The starting design is an antibody Fv set against the strands of hydroxyisourate hydrolase from Actinomycetes.

Target sequence: MVLSVEVVDCSFGMAAADVGVVLTRQVGLRWRELASGRTGTDGRLAIWTEPTIDAGIYQLAVDLDGYYSILGAVPLHPRAVVEFRVADPDADLHLPLMVTSNSYLSYRGCG

Starting design: VH: EVQLVESGGGLVQPGGSLRLSCAASGFNIRDNHIHWVRQAPGKGLEWVAKINLLLSTTYYADSVKGRFTISADTSKNTAYLQMNSLRAEDTAVYYCSREFLTDRGDAFDYWGQGTLVTVSS VL: DIQMTQSPSSLSASVGDRVTITCRASQDIGDYLAWYQQKPGKAPKLLIYSADTLESGVPSRFSGSRSGTDFTLTISSLQPEDFATYYCQQSSDNNGYTFGQGTKVEIK

Backbone model:
């Protein structure tokens, strides 16, 4: 499976570069960090590129405080946290995140 | 090459304070997780604290929560451990380490040489 | 809180011996276990991560295995440089980490 994320700053209509991203998986009553990275200049990150990932419940955490502090702003959400299900570990999954200083929107991308 | 160098250890009285430094080279701490692990003389290893610089989040062992603060200065590629209200049981060699993450667990792949903290009257 | 019970606490062995060290977790930790070697006055060195995966540069005489909550480090043929203290460490909860108490391997 390839799991990818894209962060778009909708206030300026541009890719959100150098944004910290962490992937966790639910294990029992705990959350286990699996992977992390930063978005490139295109606002994209391939966060999981191994052949398989287990089916389960996952969270994607995206550092909005870090991103907006460089722009001189204090965002309403210090992090965007998106909980999502992986049902088919062989299928690719793309998760766009549209952000402003006061909001974020997550959905499943086409692919 | 990856290196971690601790400094700032010494002798301190109970109730006192010290700040430890962990200077990193060969990688950027801003993209990593940095830990402090301590070892009392003749004893085993004890995890103390973690900083996740990708999310700017920190975590502490219960034994040090409220007394110790982990931080970093990415411009100096250096992590810190501020230790306040020190107790005799905090006497240990303090190591900093880098976290190596996998899909099936994490481990500490690089360690510094350690710095000794002695808390004694 | 996850407890790691390591056994034996010490052992004596000769060069060429097969050495086995065990760690038992107080609850299911999956494969989230690492093994470290520590020599006196030195920092720990990573040997094995993910229960059974050998770290780069570690000799193939070291191996790890898992059976449920029981984990084993094996040295197939002990060498003079292997006399050290060995620790296991769980990482199933990445907001808290627990080490075993250590196993000292000494010259017989």
């Amino acid at each position: 499976m390839v799991l990818s994320v894209e962060v778009v700053d909708c206030s300026f209509g541009m890719a959100a570069a150098d944004v910290g991203v962490v992937l966790t998986r639910q294990v029992g009553l705990r959350w286990r960090e699996l992977a992390s990275g930063r978005t490139g200049t295109d606002g994209r990150l391939a966060i999981w590129t191994e052949p398989t990932i287990d089916a389960g419940i996952y969270q994607l955490a995206v550092d909005l405080d870090g991103y907006y502090s460089i722009l001189g702003a204090v965002p309403l959400h210090p992090r965007a946290v998106v909980e999502f299900r992986v049902a088919d570990p062989d299928a690719d999954l793309h998760l766009p995140l549209m952000v402003t200083s006061n909001s974020y929107l997550s959905y499943r991308g086409c692919g | 090459e990856v290196q971690l160098v601790e400094s700032g250890g010494g002798l301190v009285q109970p109730g006192g304070s010290l700040r430890l430094s962990c200077a990193a080279s060969g990688f950027n701490i801003r993209d990593n997780h940095i830990h402090w692990v301590r070892q009392a003389p003749g004893k085993g290893l004890e995890w103390v604290a973690k900083i996740n610089l990708l999310l700017s989040t920190t975590y502490y062992a219960d034994s040090v929560k409220g007394r110790f603060t982990i931080s970093a200065d990415t411009s100096k590629n250096t992590a810190y451990l501020q230790m306040n209200s020190l107790r005799a049981e905090d006497t240990a060699v303090y190591y900093c380490s880098r976290e190596f993450l996998t899909d099936r667990g994490d481990a500490f792949d690089y360690w510094g040489q350690g710095t000794l903290v002695t808390v004694s009257s | 809180d996850i407890q790691m019970t390591q056994s034996p606490s010490s052992l004596s062995a000769s060069v060429g011996d097969r050495v086995t060290i065990t760690c038992r977790a107080s609850q299911d930790i999956g494969d989230y276990l690492a093994w470290y070697q520590q020599k006196p006055g030195k920092a720990p060195k990573l040997l094995i991560y993910s229960a059974d995966t050998l770290e780069s540069g570690v000799p193939s005489r070291f191996s790890g295995s898992r059976s449920g909550t029981d984990f084993t480090l094996t040295i197939s043929s002990l060498q003079p440089e292997d006399f050290a203290t060995y620790y296991c460490q769980q990482s199933s909860d990445n907001n808290g980490y627990t080490f075993g108490q250590g196993t000292k391997v000494e010259i017989k």

All structures and effects on binding here come from a model's predictions, and none was measured. Residues are numbered sequentially along each chain. H: and L: mark the antibody's heavy and light chains, and unprefixed residues are the target's.

The antibody lies along the strand running from Arg30 to Arg38. The light chain meets Arg30 and Arg32, CDR-H3 reaches Arg32, Glu33 and Trp48, and CDR-H1 and CDR-H2 gather around Arg38 and the neighboring strands.

## Step 1: Reversing a charge

H:Asp106, in CDR-H3, forms a salt bridge with Arg32. What does H:Asp106→Lys do? The score is about level, and the starting design stays. The lysine loses the bridge and only grazes Glu33, so this particular charge pair seems dispensable.

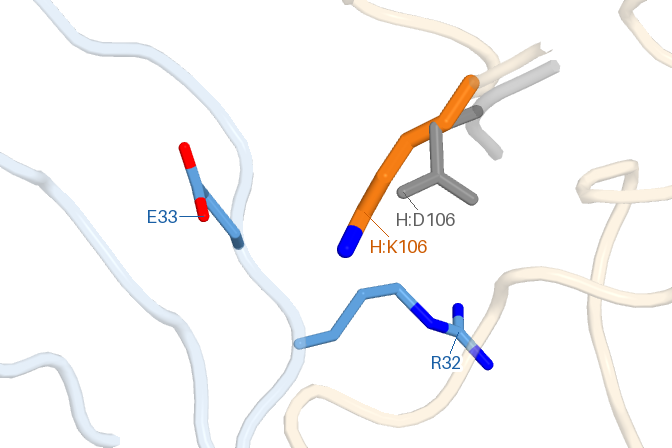
H:Asp106→Lys beside Arg32 and Glu33, with the old side chain gray, the new one orange and target residues blue. These views use one predicted model apiece and draw its polar contacts as dashes; the text follows the consensus of the predictions, so the two can differ.

## Step 2: Two light-chain amides

L:Gln27 hydrogen-bonds to Arg30, and L:Asn94 rests against Glu33. How does L:Gln27→Val/L:Asn94→His fare? The calculation has no real preference, so neither is kept. Valine hardly reaches Arg30, while histidine bonds to the Trp31 backbone, perhaps trading one hydrogen bond for another.

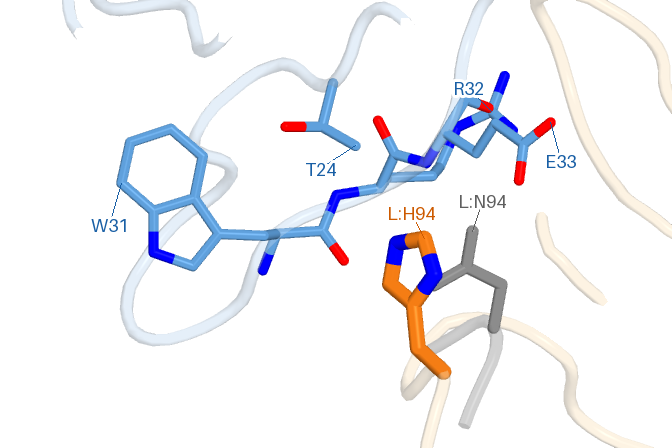
L:Asn94→His with Thr24, Trp31, Arg32 and Glu33.

## Step 3: Side chains over Val22

In CDR-H2, H:Asn52 brushes Val22 and Glu33, while H:Leu55 lies against Val22, Ala61, Asp63 and Arg79. What comes of H:Asn52→Leu/H:Leu55→Tyr? The variant is far less likely to bind, by the model, and is dropped. It has no reliable pose to inspect. Tyrosine may be too large for leucine's place, though either substitution could be responsible.

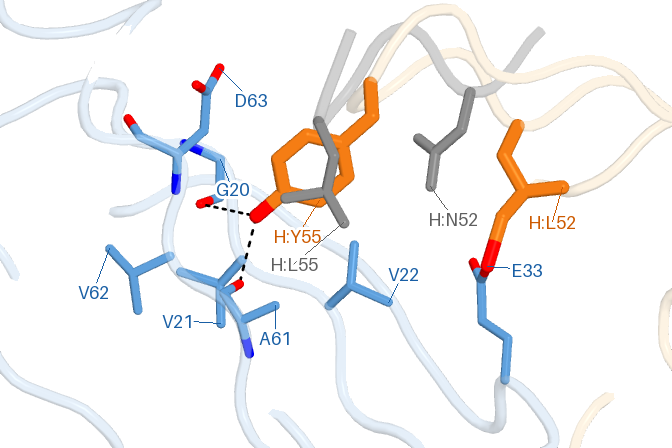
H:Asn52→Leu/H:Leu55→Tyr near Val22, Glu33, Ala61 and Asp63.

## Step 4: An arginine in CDR-H1

H:Arg30 forms a salt bridge with Asp18 and lies against Arg38, with a backbone hydrogen bond between them despite their like charges. Does H:Arg30→Tyr help or hurt? The calculation strongly disfavors it, and arginine stays. The model cannot place the variant with confidence. Tyrosine would remove the repulsion but also the bridge to Asp18, which probably matters more.

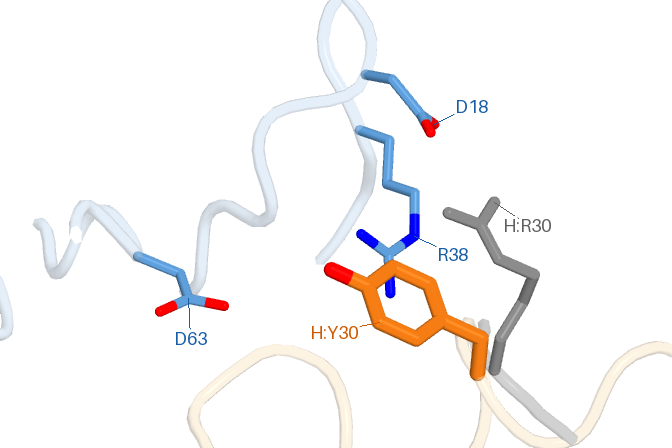
H:Arg30→Tyr, laid onto the earlier design's pose, with Asp18, Arg38 and Asp63.

## Step 5: One position in each chain

H:Leu54, in CDR-H2, covers Gly37 and Arg38, and L:Tyr32, in CDR-L1, leans on Arg32. What should we expect from H:Leu54→Met/L:Tyr32→Arg? This is expected to be a weaker binder and is set aside. Its pose is uncertain. Putting a positive charge where a ring met Arg32 is a plausible cause, but methionine's part is unknown.

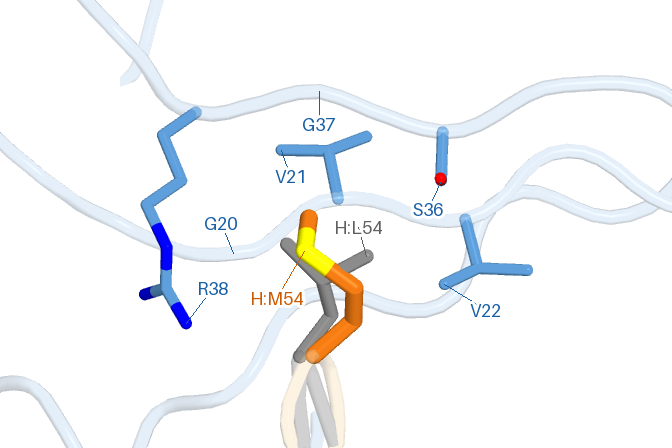
H:Leu54→Met near Val22, Ser36, Gly37 and Arg38.

## Step 6: Larger rings

H:Leu55 still sits over Val22 and Ala61, and L:Tyr32 against Arg32. How does the model receive H:Leu55→Tyr/L:Tyr32→Trp? The pair is far inferior by the score and is discarded. No dependable pose emerges. Tyrosine at H:55 is shared with step 3, which raises suspicion of it, although tryptophan could also crowd the interface.

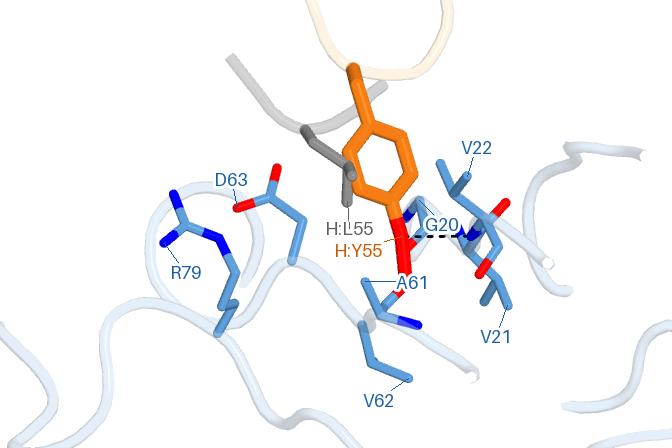
H:Leu55→Tyr near Val22, Ala61, Asp63 and Arg79.

## Step 7: Around Arg32

H:Asp106 bridges to Arg32, while L:Ser92, in CDR-L3, only skims Arg30 and Arg32. What follows from H:Asp106→Asn/L:Ser92→Phe? The calculation favors the pair, which becomes the best design so far. Asparagine holds Arg32 by a hydrogen bond, and phenylalanine settles against Val27 and Arg30. A close approach of like charges between H:Glu99 and Glu33 also disappears. The ring plausibly buries surface that serine left open, but the two effects cannot be separated.

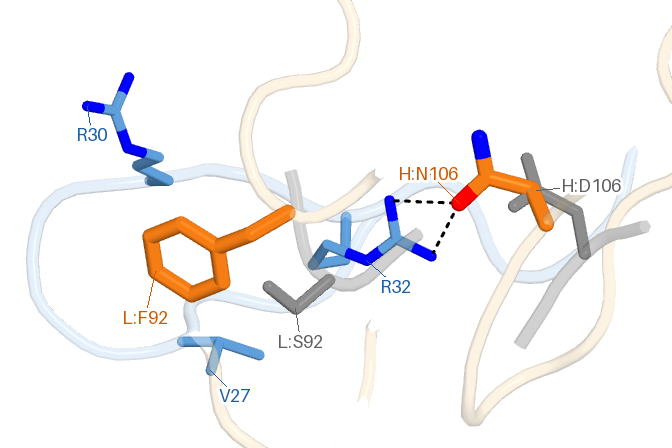
H:Asp106→Asn/L:Ser92→Phe with Val27, Arg30 and Arg32.

## Step 8: Further along CDR-L3

L:Tyr97 has no lasting contact with the target. Does L:Tyr97→Trp matter? The variant is about as likely to bind, by the model, and is not adopted. Tryptophan makes no steady contact either, and a new hydrogen bond from L:Asn94 to the Trp31 backbone brings no evident gain.

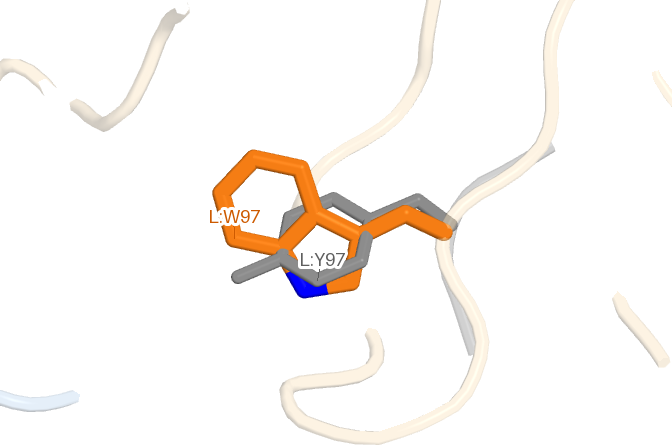
L:Tyr97→Trp, with no target residue close enough to be drawn.

## Step 9: An isomer and a hydroxyl

H:Leu54 now lies across Gly20, Ser36, Gly37 and Arg38, and L:Phe92 against Val27 and Arg30. Where does H:Leu54→Ile/L:Phe92→Tyr land? It roughly ties by the score, leaving the best design so far unchanged. Isoleucine touches Gly20, Val22 and Ser36, while tyrosine keeps Val27 and makes a backbone hydrogen bond with Arg32. H:Leu55 loses touch with Arg79. These similar side chains appear to rearrange contacts without net benefit.

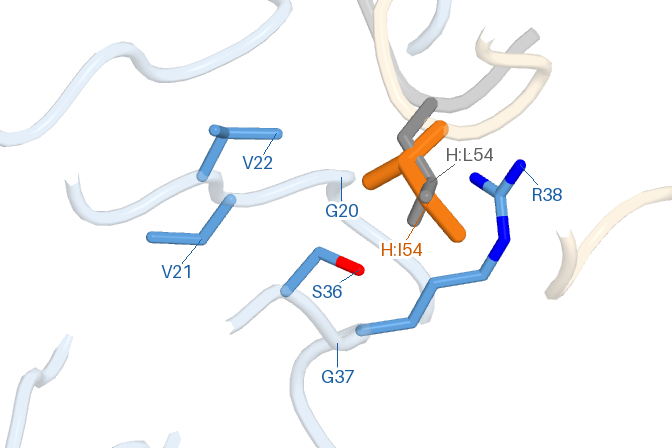
H:Leu54→Ile near Gly20, Val22, Ser36, Gly37 and Arg38.

## Step 10: Facing Glu33

H:His33, in CDR-H1, hydrogen-bonds to Glu33. What happens with H:His33→Phe, whose ring cannot make that bond? A stronger binder is expected, and the substitution is carried forward. Phenylalanine rests against Glu33, which gains a salt bridge with H:Lys50, and H:Leu101 now touches Leu34. Removing histidine may free the glutamate for a charged partner, apparently outweighing its renewed closeness to H:Glu99.

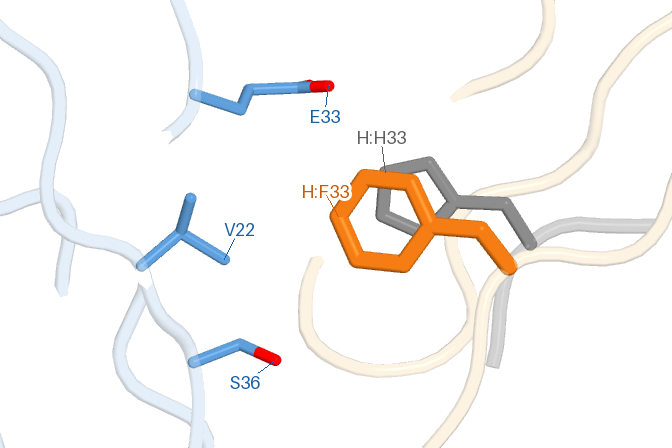
H:His33→Phe with Val22, Glu33 and Ser36.

## Step 11: Two light-chain loops

Neither L:Gly30, in CDR-L1, nor L:Tyr97 touches the target consistently. What does L:Gly30→Tyr/L:Tyr97→Trp bring? The pair is superior by the score, and both join the best design so far. The new tyrosine reaches Val27 and the loop residue Gly28, and L:Phe92 adds contact with Arg32. Tryptophan still has no steady partner and was neutral alone in step 8, so tyrosine is the likelier contributor, though it is not tested alone.

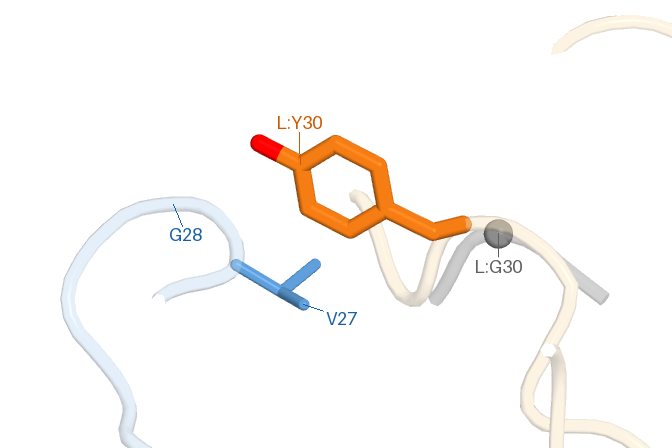
L:Gly30→Tyr with Val27 and Gly28.

## Step 12: Exchanging leucine and tyrosine

H:Leu54 covers Val22 and Ser36 through Arg38, and L:Tyr32 lies against Val27 and Arg32. How does H:Leu54→Tyr/L:Tyr32→Leu compare? The model makes it much less likely to bind, and it is rejected. The tyrosine adds Gly20, but the leucine loses Val27. Backbone hydrogen bonds shift as well: H:Thr102 and H:Asp103 gain bonds with Arg32, while those joining H:Asp103 to Arg25 and L:Ser91 to Arg32 vanish. H:Phe33 also leaves Val22. Either change in size could have unsettled the fit.

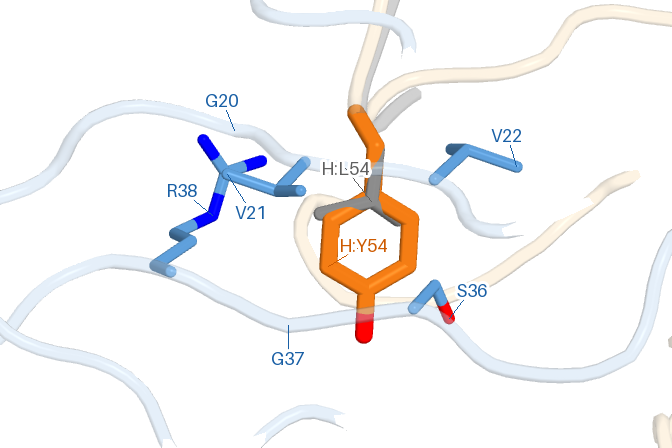
H:Leu54→Tyr near Gly20, Val22, Ser36, Gly37 and Arg38.

## Step 13: Back to CDR-H3

H:Asn106 now only grazes Arg32 and Glu33. What would H:Asn106→Phe do there? It is heavily disfavored by the calculation, so asparagine remains. The ring does rest on Arg32, and H:Phe33 gains Ser36, so the contacts do not explain the drop. Since aspartate, lysine and asparagine were all accommodated, this position may suit a polar side chain better than a rigid nonpolar ring.

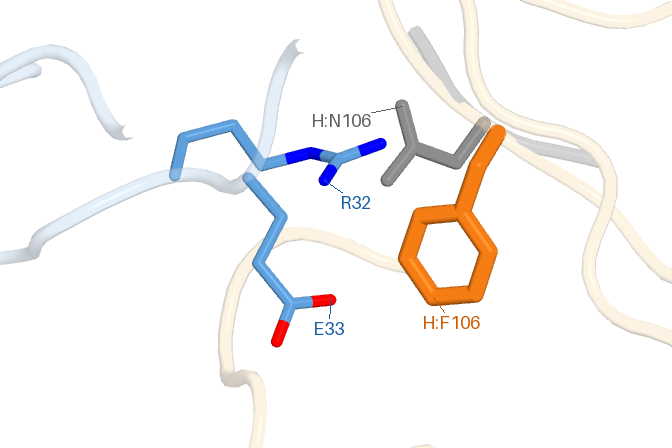
H:Asn106→Phe with Arg32 and Glu33.

## Step 14: Smaller side chains

H:Arg30 engages Asp18 and Arg38, and H:Leu55 spans Val22, Ala61, Asp63 and Arg79. What is the result of H:Arg30→Gly/H:Leu55→Val? We should expect a far weaker binder, and neither is retained. The model finds no trustworthy placement. Glycine cannot bridge to Asp18, echoing step 4, and valine may be too short for its patch, but their shares are unknown.

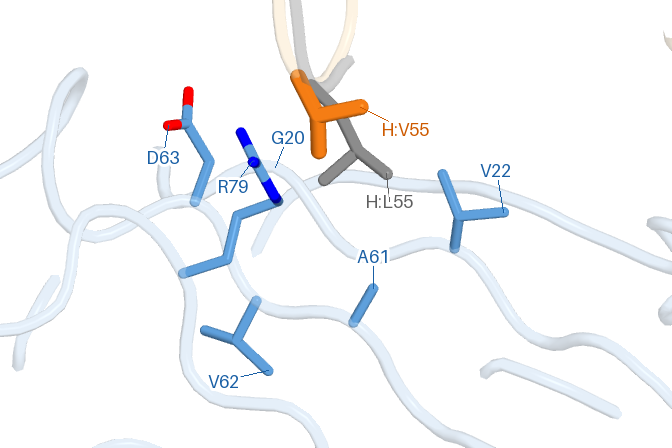
H:Leu55→Val, laid onto the earlier design's pose, near Val22, Ala61, Asp63 and Arg79.

## Step 15: A lysine in CDR-H2

H:Lys50 forms a salt bridge with Glu33. How does H:Lys50→Asn fare? By the score it is greatly inferior, and lysine stays. Asparagine makes no lasting target contact. Nearby, H:Leu55 and H:Thr57 gain interactions with Arg79, and H:Ser56 bonds to Asp63, but H:Phe33, H:Leu54 and H:Leu55 lose Val22, Ser36 and Asp63, respectively. The bridge probably both offsets the glutamate's charge and holds this region in place.

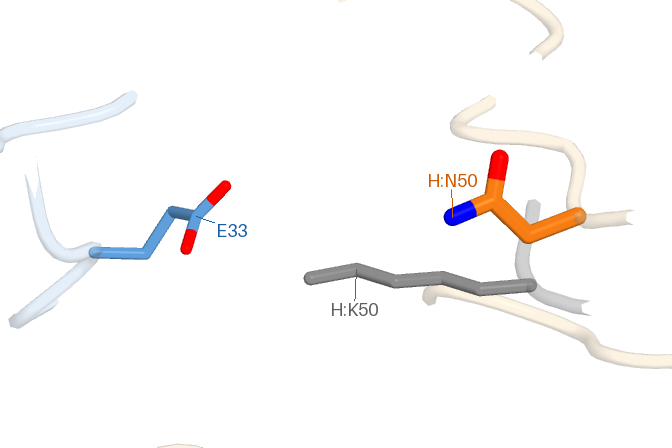
H:Lys50→Asn with Glu33.

## Step 16: The neighboring leucines

H:Leu54 and H:Leu55 share Val22, the former extending to Arg38 and the latter to Arg79. With arginines nearby, what does H:Leu54→Glu/H:Leu55→Tyr achieve? The calculation disfavors it by a wide margin, and both leucines stay. The pose is unresolved. Burying a charge near Val22 could be costly, and tyrosine at H:55 again accompanies a large drop, though always with another substitution.

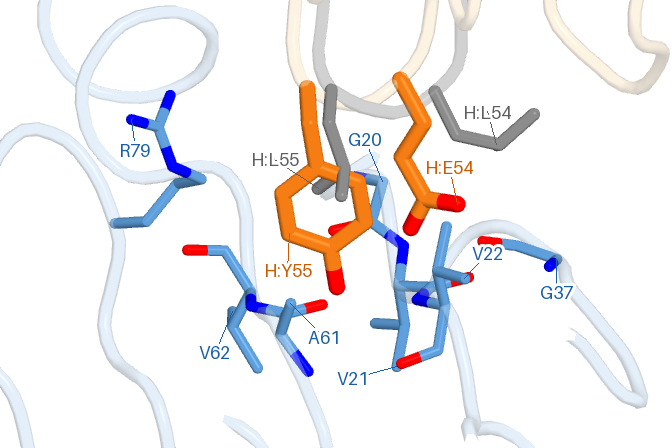
H:Leu54→Glu/H:Leu55→Tyr, laid onto the earlier design's pose, near Val22, Gly37, Ala61 and Arg79.

## Step 17: Two isoleucines

H:Leu101, in CDR-H3, runs along Glu33, Leu34 and Ala35, while L:Tyr32 meets Val27 and Arg32. What about H:Leu101→Ile/L:Tyr32→Ile? This variant is less likely to bind, by the model, and is passed over. The heavy-chain isoleucine loses Ala35, and the light-chain one loses Val27. L:Ser91, L:Phe92 and L:Asn94 all give up interactions with Arg32, though H:Thr102 gains one and H:Thr57 reaches Arg79. As in step 12, the tyrosine ring may have helped organize the contacts around Arg32.

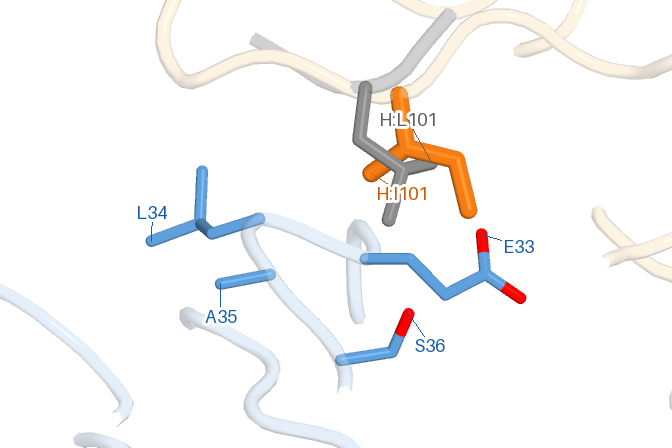
H:Leu101→Ile with Glu33, Leu34, Ala35 and Ser36.

## Step 18: Two hydroxyl side chains

H:Thr102, in CDR-H3, brushes Glu33 and Leu34, and L:Ser91, in CDR-L3, makes a backbone hydrogen bond with Arg32. Which way does H:Thr102→Ser/L:Ser91→Asp go? It is expected to be a stronger binder, and both substitutions are kept. Aspartate preserves the backbone bond and adds a salt bridge with Arg32, while serine just skims Leu34. H:Asn106 gains a bond to the Glu33 backbone, although H:Leu101 loses Glu33 and L:Tyr30 loses Gly28. The new charge pair is a likely reason, but it is not isolated.

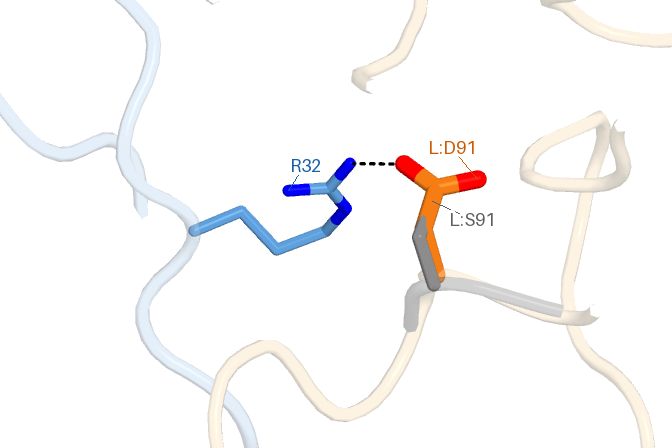
L:Ser91→Asp with Arg32.

## The resulting design

The step 18 design is the best overall, far superior to the start by the score and with a confidently predicted interface. It carries H:His33→Phe/H:Thr102→Ser/H:Asp106→Asn and L:Gly30→Tyr/L:Ser91→Asp/L:Ser92→Phe/L:Tyr97→Trp.

Final sequences: VH: EVQLVESGGGLVQPGGSLRLSCAASGFNIRDNFIHWVRQAPGKGLEWVAKINLLLSTTYYADSVKGRFTISADTSKNTAYLQMNSLRAEDTAVYYCSREFLSDRGNAFDYWGQGTLVTVSS VL: DIQMTQSPSSLSASVGDRVTITCRASQDIYDYLAWYQQKPGKAPKLLIYSADTLESGVPSRFSGSRSGTDFTLTISSLQPEDFATYYCQQDFDNNGWTFGQGTKVEIK

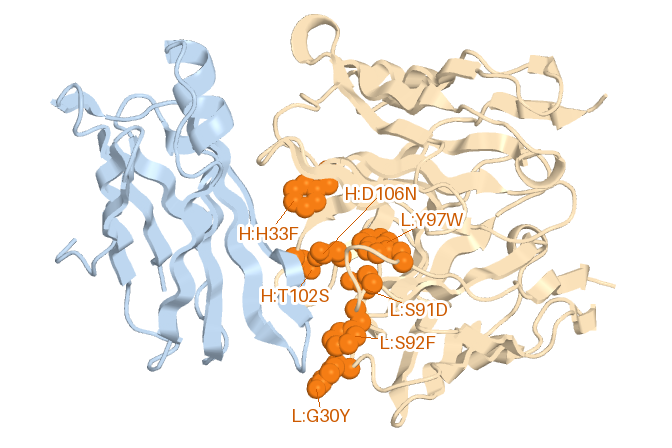
The whole final complex, with the target pale blue, the binder pale orange and side chains that differ from the start as orange spheres.

## What this target wants

The predictions favor charged partners in specific places. H:Arg30 against Asp18 and H:Lys50 against Glu33 have the clearest support, since replacing either alone causes a large predicted loss. L:Asp91 pairs with Arg32, H:Asp31 with Arg38 and L:Asp93 with Arg30, although none of these is tested in isolation.

Around the charges, the model favors rings and fitted nonpolar side chains. Phenylalanine is preferred to histidine at H:33, against Val22 and Glu33. Aromatics at L:30, L:32 and L:92 surround Val27, with the latter two also lying against Arg32. Leucines at H:54 and H:55 cover the surface around Val22, and H:Leu101 covers Leu34 and Ala35. Isoleucine at H:54 appears tolerable.

The calculations argue against removing the partners of Asp18 and Glu33, and against phenylalanine at H:106, where polar side chains fare better. Every variant replacing H:Leu55 or L:Tyr32 is also disfavored, as are those with methionine, tyrosine or glutamate at H:54, but those warnings all rest on paired substitutions.